Client: The target is 2-oxo-4-hydroxy-4-carboxy-5-ureidoimidazoline decarboxylase from Culicoidea.

Target sequence: MRPKLSLQQLNELSSAEFHKTFENVIECWPEAAIFCSALMPFKSFATLIAAFQNYLDRLPSETKLKILRLYPDLAGKMLDTNELSEDSSIEHASAGLDNLSAEDKKKLTELNESYKTKFGFPFVVCVREASKFEVILRSVSERIHNNVDQELETALGEVKKICRLRILQLVDNL

Starting minibinder: VRRRERDAAIRRLAAQLEEYERRGDPYGIMDVMLELLELFPESEDLREFLESSDSPTLRRFARRLYGA

The two are predicted to dock like this:
């Protein structure tokens, strides 16, 4: 883990250093860091965050879709990693996930596949740690009913939240 | 015809970029960059274009973006 940047240290970065530091703030899309580097110096960490979020807002819909498709299918990955092994994983799995019924896992699997088929990108949600499965199940159950244009913007909103959290891991937000 | 239309768009964007840089308008700068990306959809193509542009404004901007 690298030390967090002060605002002064952030604004002293070269373009190349800025690009490297912020290259994955938007998943696998380093172009955002390239564009935002042109906006240095930043007056505050809030304006740094806003720059990345406003970049996302200004993209054409096709590029927004490209970005969403780069996000991992976290629901599918969580379903795979949360399967209980027969003997060795029960205590570790039970620490967070044993209360998830087989019926709920089946429902999430079906909704996640239906979501991806309907919208053409993985389900993206910004989650806090302790309630990942329940948050994902509730959120996908609600959001699968959005129309395509509505869900594009809702999913982009979740990308913006993830972006903010990733930036806050890189900077010394006092 | 498309080439002339593209060249005219590039000249307009370069003029807008100068104005936004002068005003200190970061979101105007971002809008110009995104319009340039519509003309050059791949980031590497945009970089090559800006670095080799006949426009001193666009070459200076490439140095700002890419640190050349």
């Amino acid at each position: 883990m690298r030390p967090k940047l002060s605002l002064q240290q952030l604004n002293e970065l070269s373009s190349a250093e800025f690009h490297k530091t912020f290259e994955n703030v938007i998943e696998c899309w380093p172009e955002a860091a390239i564009f935002c580097s042109a906006l240095m110096p930043f007056k505050s960490f809030a304006t740094l965050i806003a720059a990345f979020q406003n970049y996302l807002d200004r993209l054409p819909s096709e590029t927004k879709l490209k970005i969403l498709r780069l996000y991992p299918d976290l629901a599918g990955k969580m379903l795979d990693t949360n399967e209980l092994s027969e003997d060795s994983s029960i205590e570790h799995a039970s620490a967070g996930l044993d209360n998830l019924s087989a019926e709920d896992k089946k429902k999430l699997t079906e909704l996640n596949e239906s979501y991806k088929t309907k919208f053409g990108f993985p389900f993206v949600v910004c989650v806090r740690e302790a309630s990942k499965f329940e948050v994902i199940l509730r959120s996908v159950s609600e959001r699968i009913h959005n129309n395509v244009d509505q869900e594009l913007e809702t999913a982009l909103g979740e990308v913006k939240k993830i972006c903010r959290l990733r930036i806050l891991q890189l900077v010394d937000n006092l | 015809v498309r080439r002339r239309e593209r060249d005219a768009a590039i000249r307009r964007l370069a003029a807008q970029l100068e104005e936004y840089e002068r005003r200190g308008d970061p979101y105007g700068i971002m809008d110009v960059m995104l319009e340039l990306l519509e003309l050059f959809p791949e980031s590497e193509d945009l970089r090559e274009f800006l670095e080799s542009s006949d426009s001193p404004t666009l070459r200076r901007f490439a140095r700002r973006l890419y640190g050349a």

Consultant: Every structure and every verdict on binding here comes from computation, not from experimental measurement.

Client: What does Y to H at position 66 of the binder do?

Consultant: It is predicted to impair binding. Y66, in the binder's fourth helix, only grazes target S15 and I34, yet with histidine the binder has no reliable placement. Such light contacts do not explain the loss. The starting sequence remains the working design.

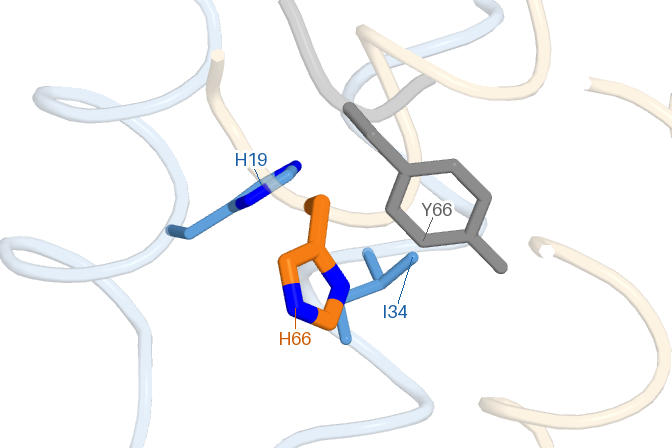
Y to H at binder position 66, with the old side chain gray, the new one orange, and target H19 and I34 blue. Only one of the repeated predictions is pictured each time, with dashes for its possible hydrogen bonds; the description keeps to bonds found in a majority of the models.

Client: What about Y to M at position 27, L to V at 34, R to L at 64 and G to Y at 67?

Consultant: Together they are predicted to impair binding and are dropped. Originally, binder Y27 hydrogen-bonds to target N54, L34 rests against target F35 and R58, and R64 hydrogen-bonds to the backbone of target A38. Leucine's side chain cannot make that last bond, but the new complex is too uncertain to single out a mutation.

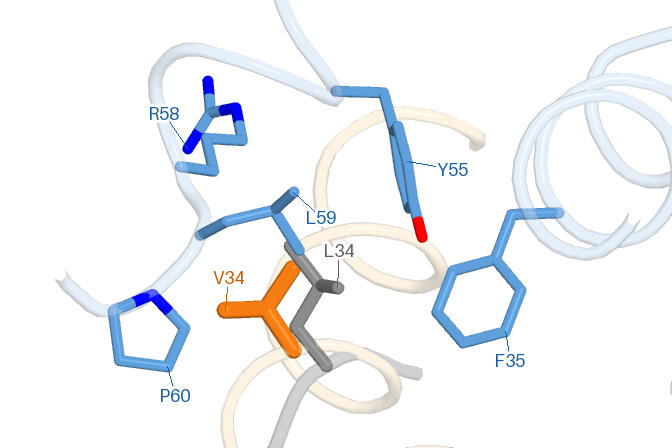
L to V at binder position 34, with target F35, Y55, R58 and L59.

Client: And M to S at position 30 alone?

Consultant: This mutation is predicted to impair binding, so methionine stays. From the binder's second helix, M30 lies against target L39, Y55 and R58. Serine is short and polar and probably cannot fill that space; the design has no dependable bound arrangement.

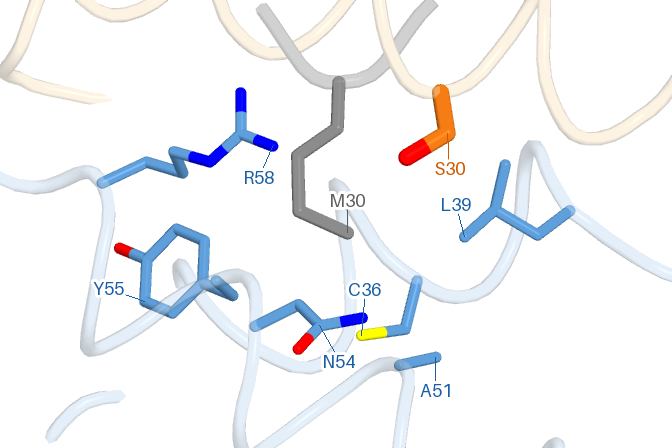
M to S at binder position 30, with target L39, N54, Y55 and R58.

Client: How about L to Y at position 34, L to E at 37, S to V at 43 and L to F at 65?

Consultant: The combination is predicted to impair binding and is set aside. In the working design, L34 and L37 cover target F35, S43 hydrogen-bonds to target E31, and L65 meets target I34 and A38. The new contacts are unresolved. A charge beside F35 or the loss of serine's hydroxyl could hurt, but neither is tested alone.

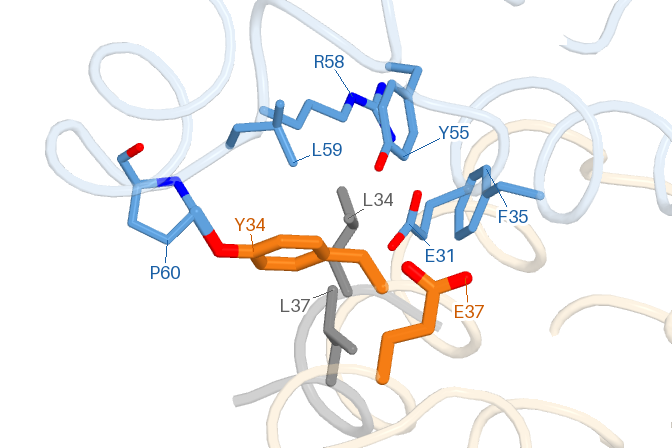
L to Y at binder position 34 and L to E at 37, with target E31, F35 and R58.

Client: What happens with L to F at position 34 and L to Y at 37?

Consultant: This pair is predicted to improve binding, and both enter the working design. Binder F34 keeps leucine's contacts with target F35 and R58 and also reaches Y55 and L59. Binder Y37 stays against target F35. Nearby, binder M30 gains target F35 and N54, while Y27 loses target R58. The larger rings plausibly fill this mostly nonpolar surface better, though their separate contributions are unknown.

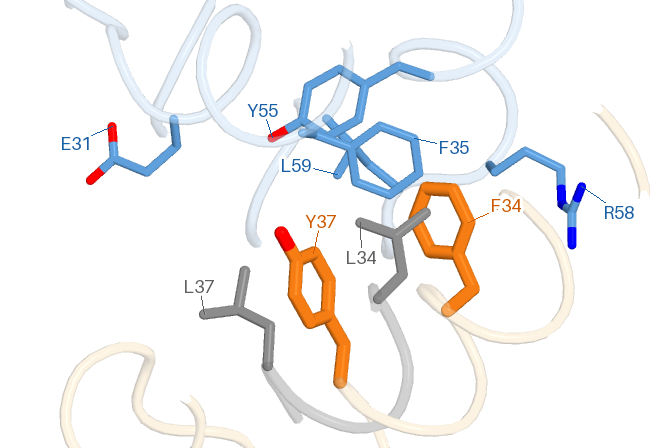
L to F at binder position 34 and L to Y at 37, with target F35, Y55, R58 and L59.

Client: And F to L at position 61?

Consultant: Leucine is predicted to improve binding and is carried forward. In the fourth helix, binder F61 sits against target A38, whereas L61 only brushes it, and binder L65 loses its A38 contact too. A smaller side chain might let the helix settle more comfortably, but the contacts do not account for the gain.

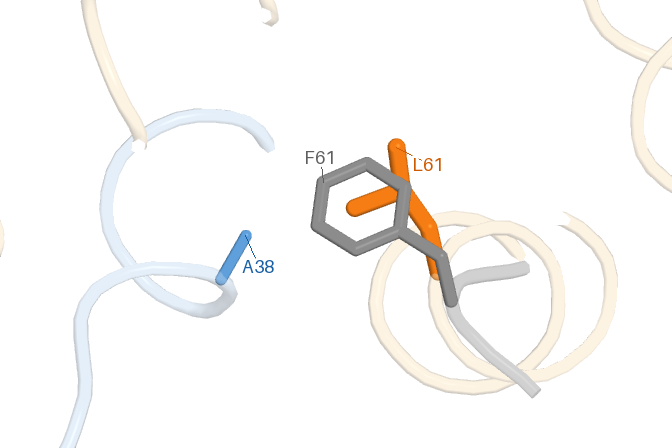
F to L at binder position 61, with target A38.

Client: What does Y to V at position 27 do?

Consultant: Predicted binding is about the same, so the working design keeps tyrosine. Binder Y27 leans on target N54, while valine makes no lasting contact, and binder P26 and M30 both lose target L39. This suggests that the ring at 27 contributes little.

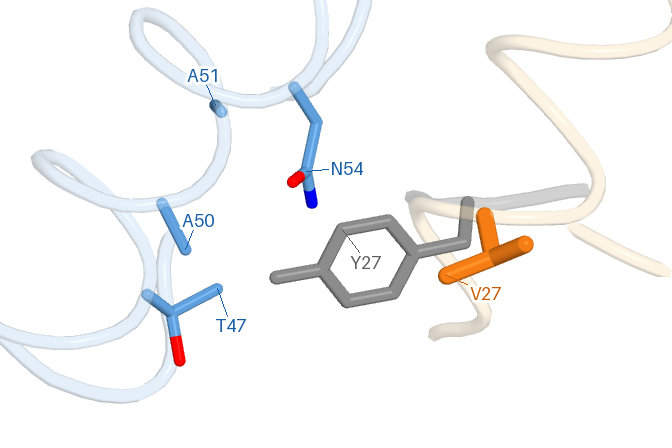
Y to V at binder position 27, with target T47, A50, A51 and N54.

Client: How do D to S at position 31, M to I at 33, Y to S at 37 and R to D at 60 fare?

Consultant: They are predicted to impair binding, and none is kept. Binder position 31 gives up its salt bridge to target R58, I33 holds target F35 but loses A38, and S37 hardly reaches F35. Position 60 has no stable contact either way. New contacts elsewhere, such as binder M30 with target C36, apparently do not compensate.

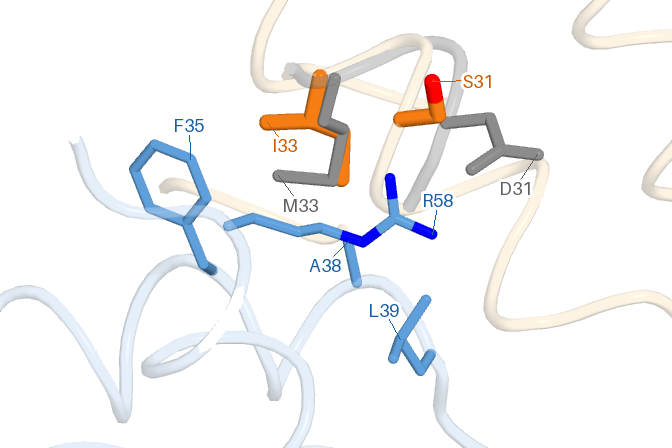
M to I at binder position 33 and D to S at 31, with target F35, A38, L39 and R58.

Client: What about P to L at position 26 with M to V at 33?

Consultant: These are predicted to impair binding severely, so the working design stands. Binder P26 normally contacts target L39, and M33 spans target F35 and A38; the variant cannot be placed with confidence. Valine is shorter than methionine and less suited to a helix, and replacing proline may alter how the helix begins. Either could matter.

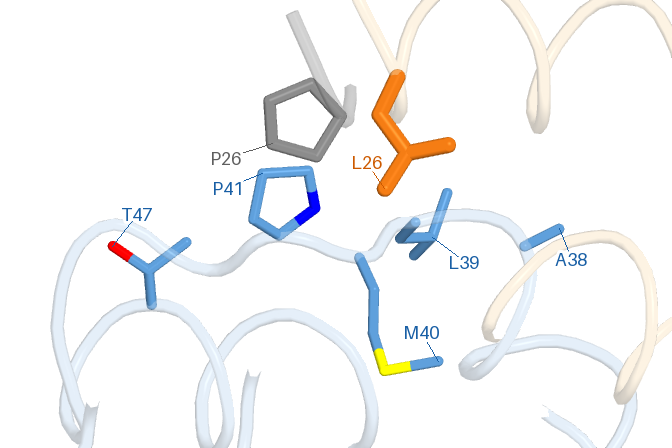
P to L at binder position 26, laid onto the earlier design's pose, with target A38, L39, M40 and P41.

Client: And F to T at position 34, E to R at 48, R to Q at 60 and L to F at 61?

Consultant: This set is predicted to impair binding greatly and is discarded. No convincing complex emerges. Threonine is probably too small to replace binder F34 across target F35, Y55, R58 and L59, and F61 reverses an earlier gain. Binder E48 and R60 have no consistent target contacts, though indirect effects are possible.

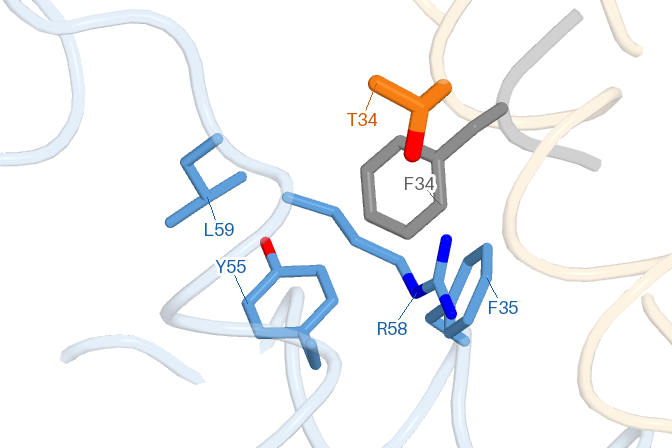
F to T at binder position 34, with target F35, Y55, R58 and L59.

Client: What comes of A to G at position 14, Q to E at 16, E to A at 18 and Y to D at 27?

Consultant: The group is predicted to improve binding, and all four join the working design. Positions 14, 16 and 18, in the binder's first helix, make no sustained target contact before or after. Binder D27 skims target N54 and R58, where tyrosine rests on N54, and binder P26 and M30 lose target L39. A negative charge near R58 may help, but the contacts offer no clear explanation and no mutation is isolated.

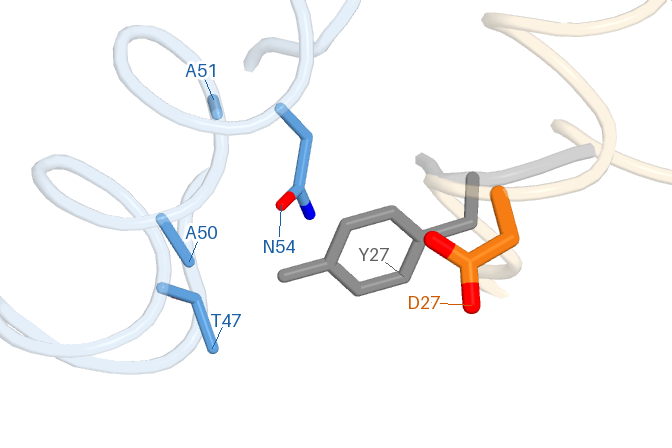
Y to D at binder position 27, with target T47, A50, A51 and N54.

Client: How about D to S at position 31 with Y to Q at 37?

Consultant: The pair is predicted to impair binding and is not adopted. Binder S31 offers target R58 a hydrogen bond in place of a salt bridge, and Q37 scarcely meets target F35. The backbone of binder R64 also loses a hydrogen bond to target H19. Losing the charge pairing, the aromatic contact or both is the likely cost.

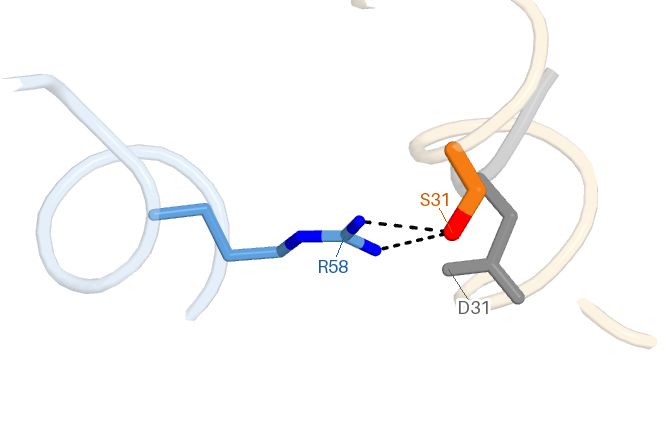
D to S at binder position 31, with target R58.

Client: What about I to T at position 29, M to H at 30, F to M at 34 and L to A at 65?

Consultant: They are predicted to impair binding sharply, leaving the working design unchanged. Binder I29 ordinarily touches target L39, M30 and F34 share target F35 and R58, and L65 covers target I34. The variant's position on the target is uncertain, but smaller or more polar side chains plausibly erode this hydrophobic face.

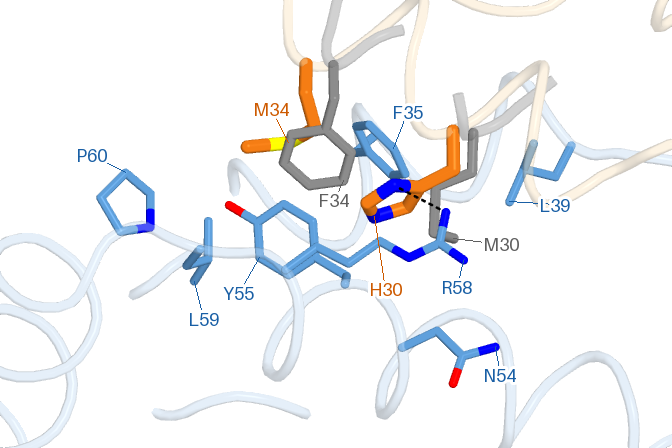
M to H at binder position 30 and F to M at 34, with target F35, N54, Y55, R58 and L59.

Client: And M to D at position 30 with L to Y at 65?

Consultant: That pairing is predicted to impair binding heavily, and neither mutation is retained. Binder M30 nestles among target F35, N54 and R58, and L65 against target I34; the new design yields no trustworthy contacts. Aspartate, like serine earlier, probably lacks the nonpolar reach needed at 30, although tyrosine's bulk may contribute.

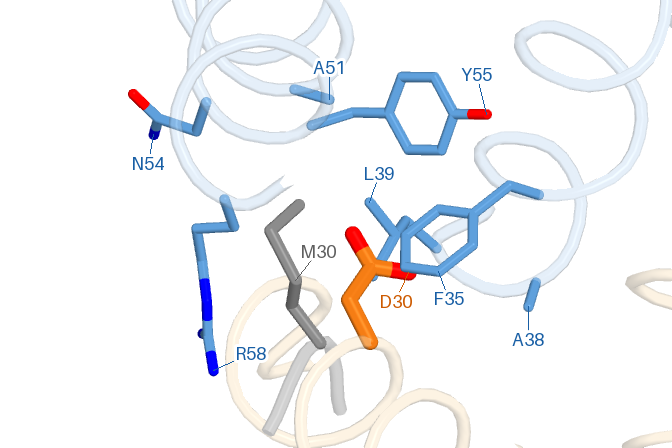
M to D at binder position 30, laid onto the earlier design's pose, with target F35, N54, Y55 and R58.

Client: What do D to S at position 31, M to V at 33, Y to Q at 37 and L to F at 65 do?

Consultant: They are predicted to impair binding by a wide margin and are left out. Binder S31 again trades the salt bridge with target R58 for a hydrogen bond. V33 loses target A38, although it and Q37 still contact target F35. Binder F65 extends beyond target I34 to F35 and A38, so broader contact at one position does not ensure a better design.

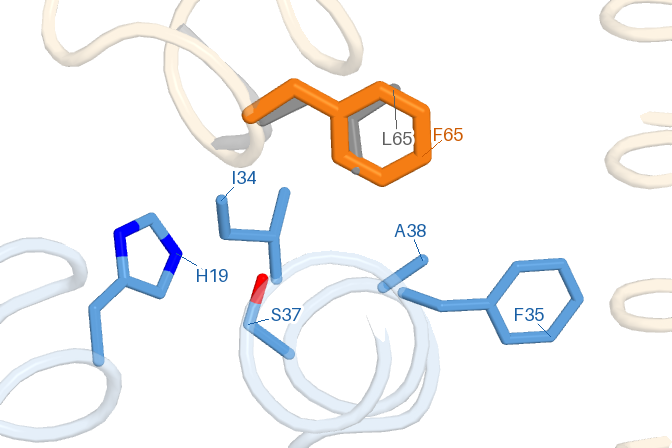
L to F at binder position 65, with target H19, I34, F35 and A38.

Client: Which design is best overall?

Consultant: The working design, whose mutations together are predicted to improve binding greatly over the start, with a confidently modelled interface. It carries A to G at position 14, Q to E at 16, E to A at 18, Y to D at 27, L to F at 34, L to Y at 37 and F to L at 61.

Final sequence: VRRRERDAAIRRLGAELAEYERRGDPDGIMDVMFELYELFPESEDLREFLESSDSPTLRRLARRLYGA

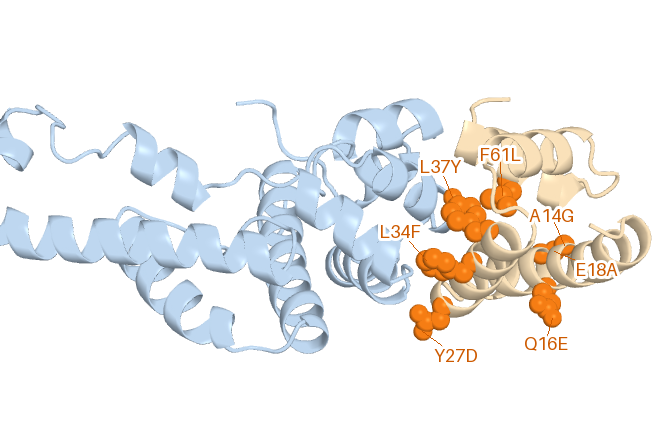
The whole final complex, with the target pale blue, the binder pale orange and side chains that differ from the start as orange spheres.

Client: What does this target want from a binder?

Consultant: The predictions favor a largely hydrophobic second helix around target F35, with methionines at binder positions 30 and 33, phenylalanine at 34 reaching target Y55 and L59, and tyrosine at 37. Around these, binder I29 covers target L39, and acidic D31 pairs with target R58. In the fourth helix, binder R64 hydrogen-bonds to the target backbone at A38 and M40, L65 meets target I34, and leucine is preferred to phenylalanine at 61. Position 27 needs no ring.

The predictions disfavor serine at 30 and histidine at 66. With less certainty, because these mutations come in groups, they also argue against branched residues at 33, small or polar replacements for F34, removing the ring at 37, neutralizing D31 and replacing L65.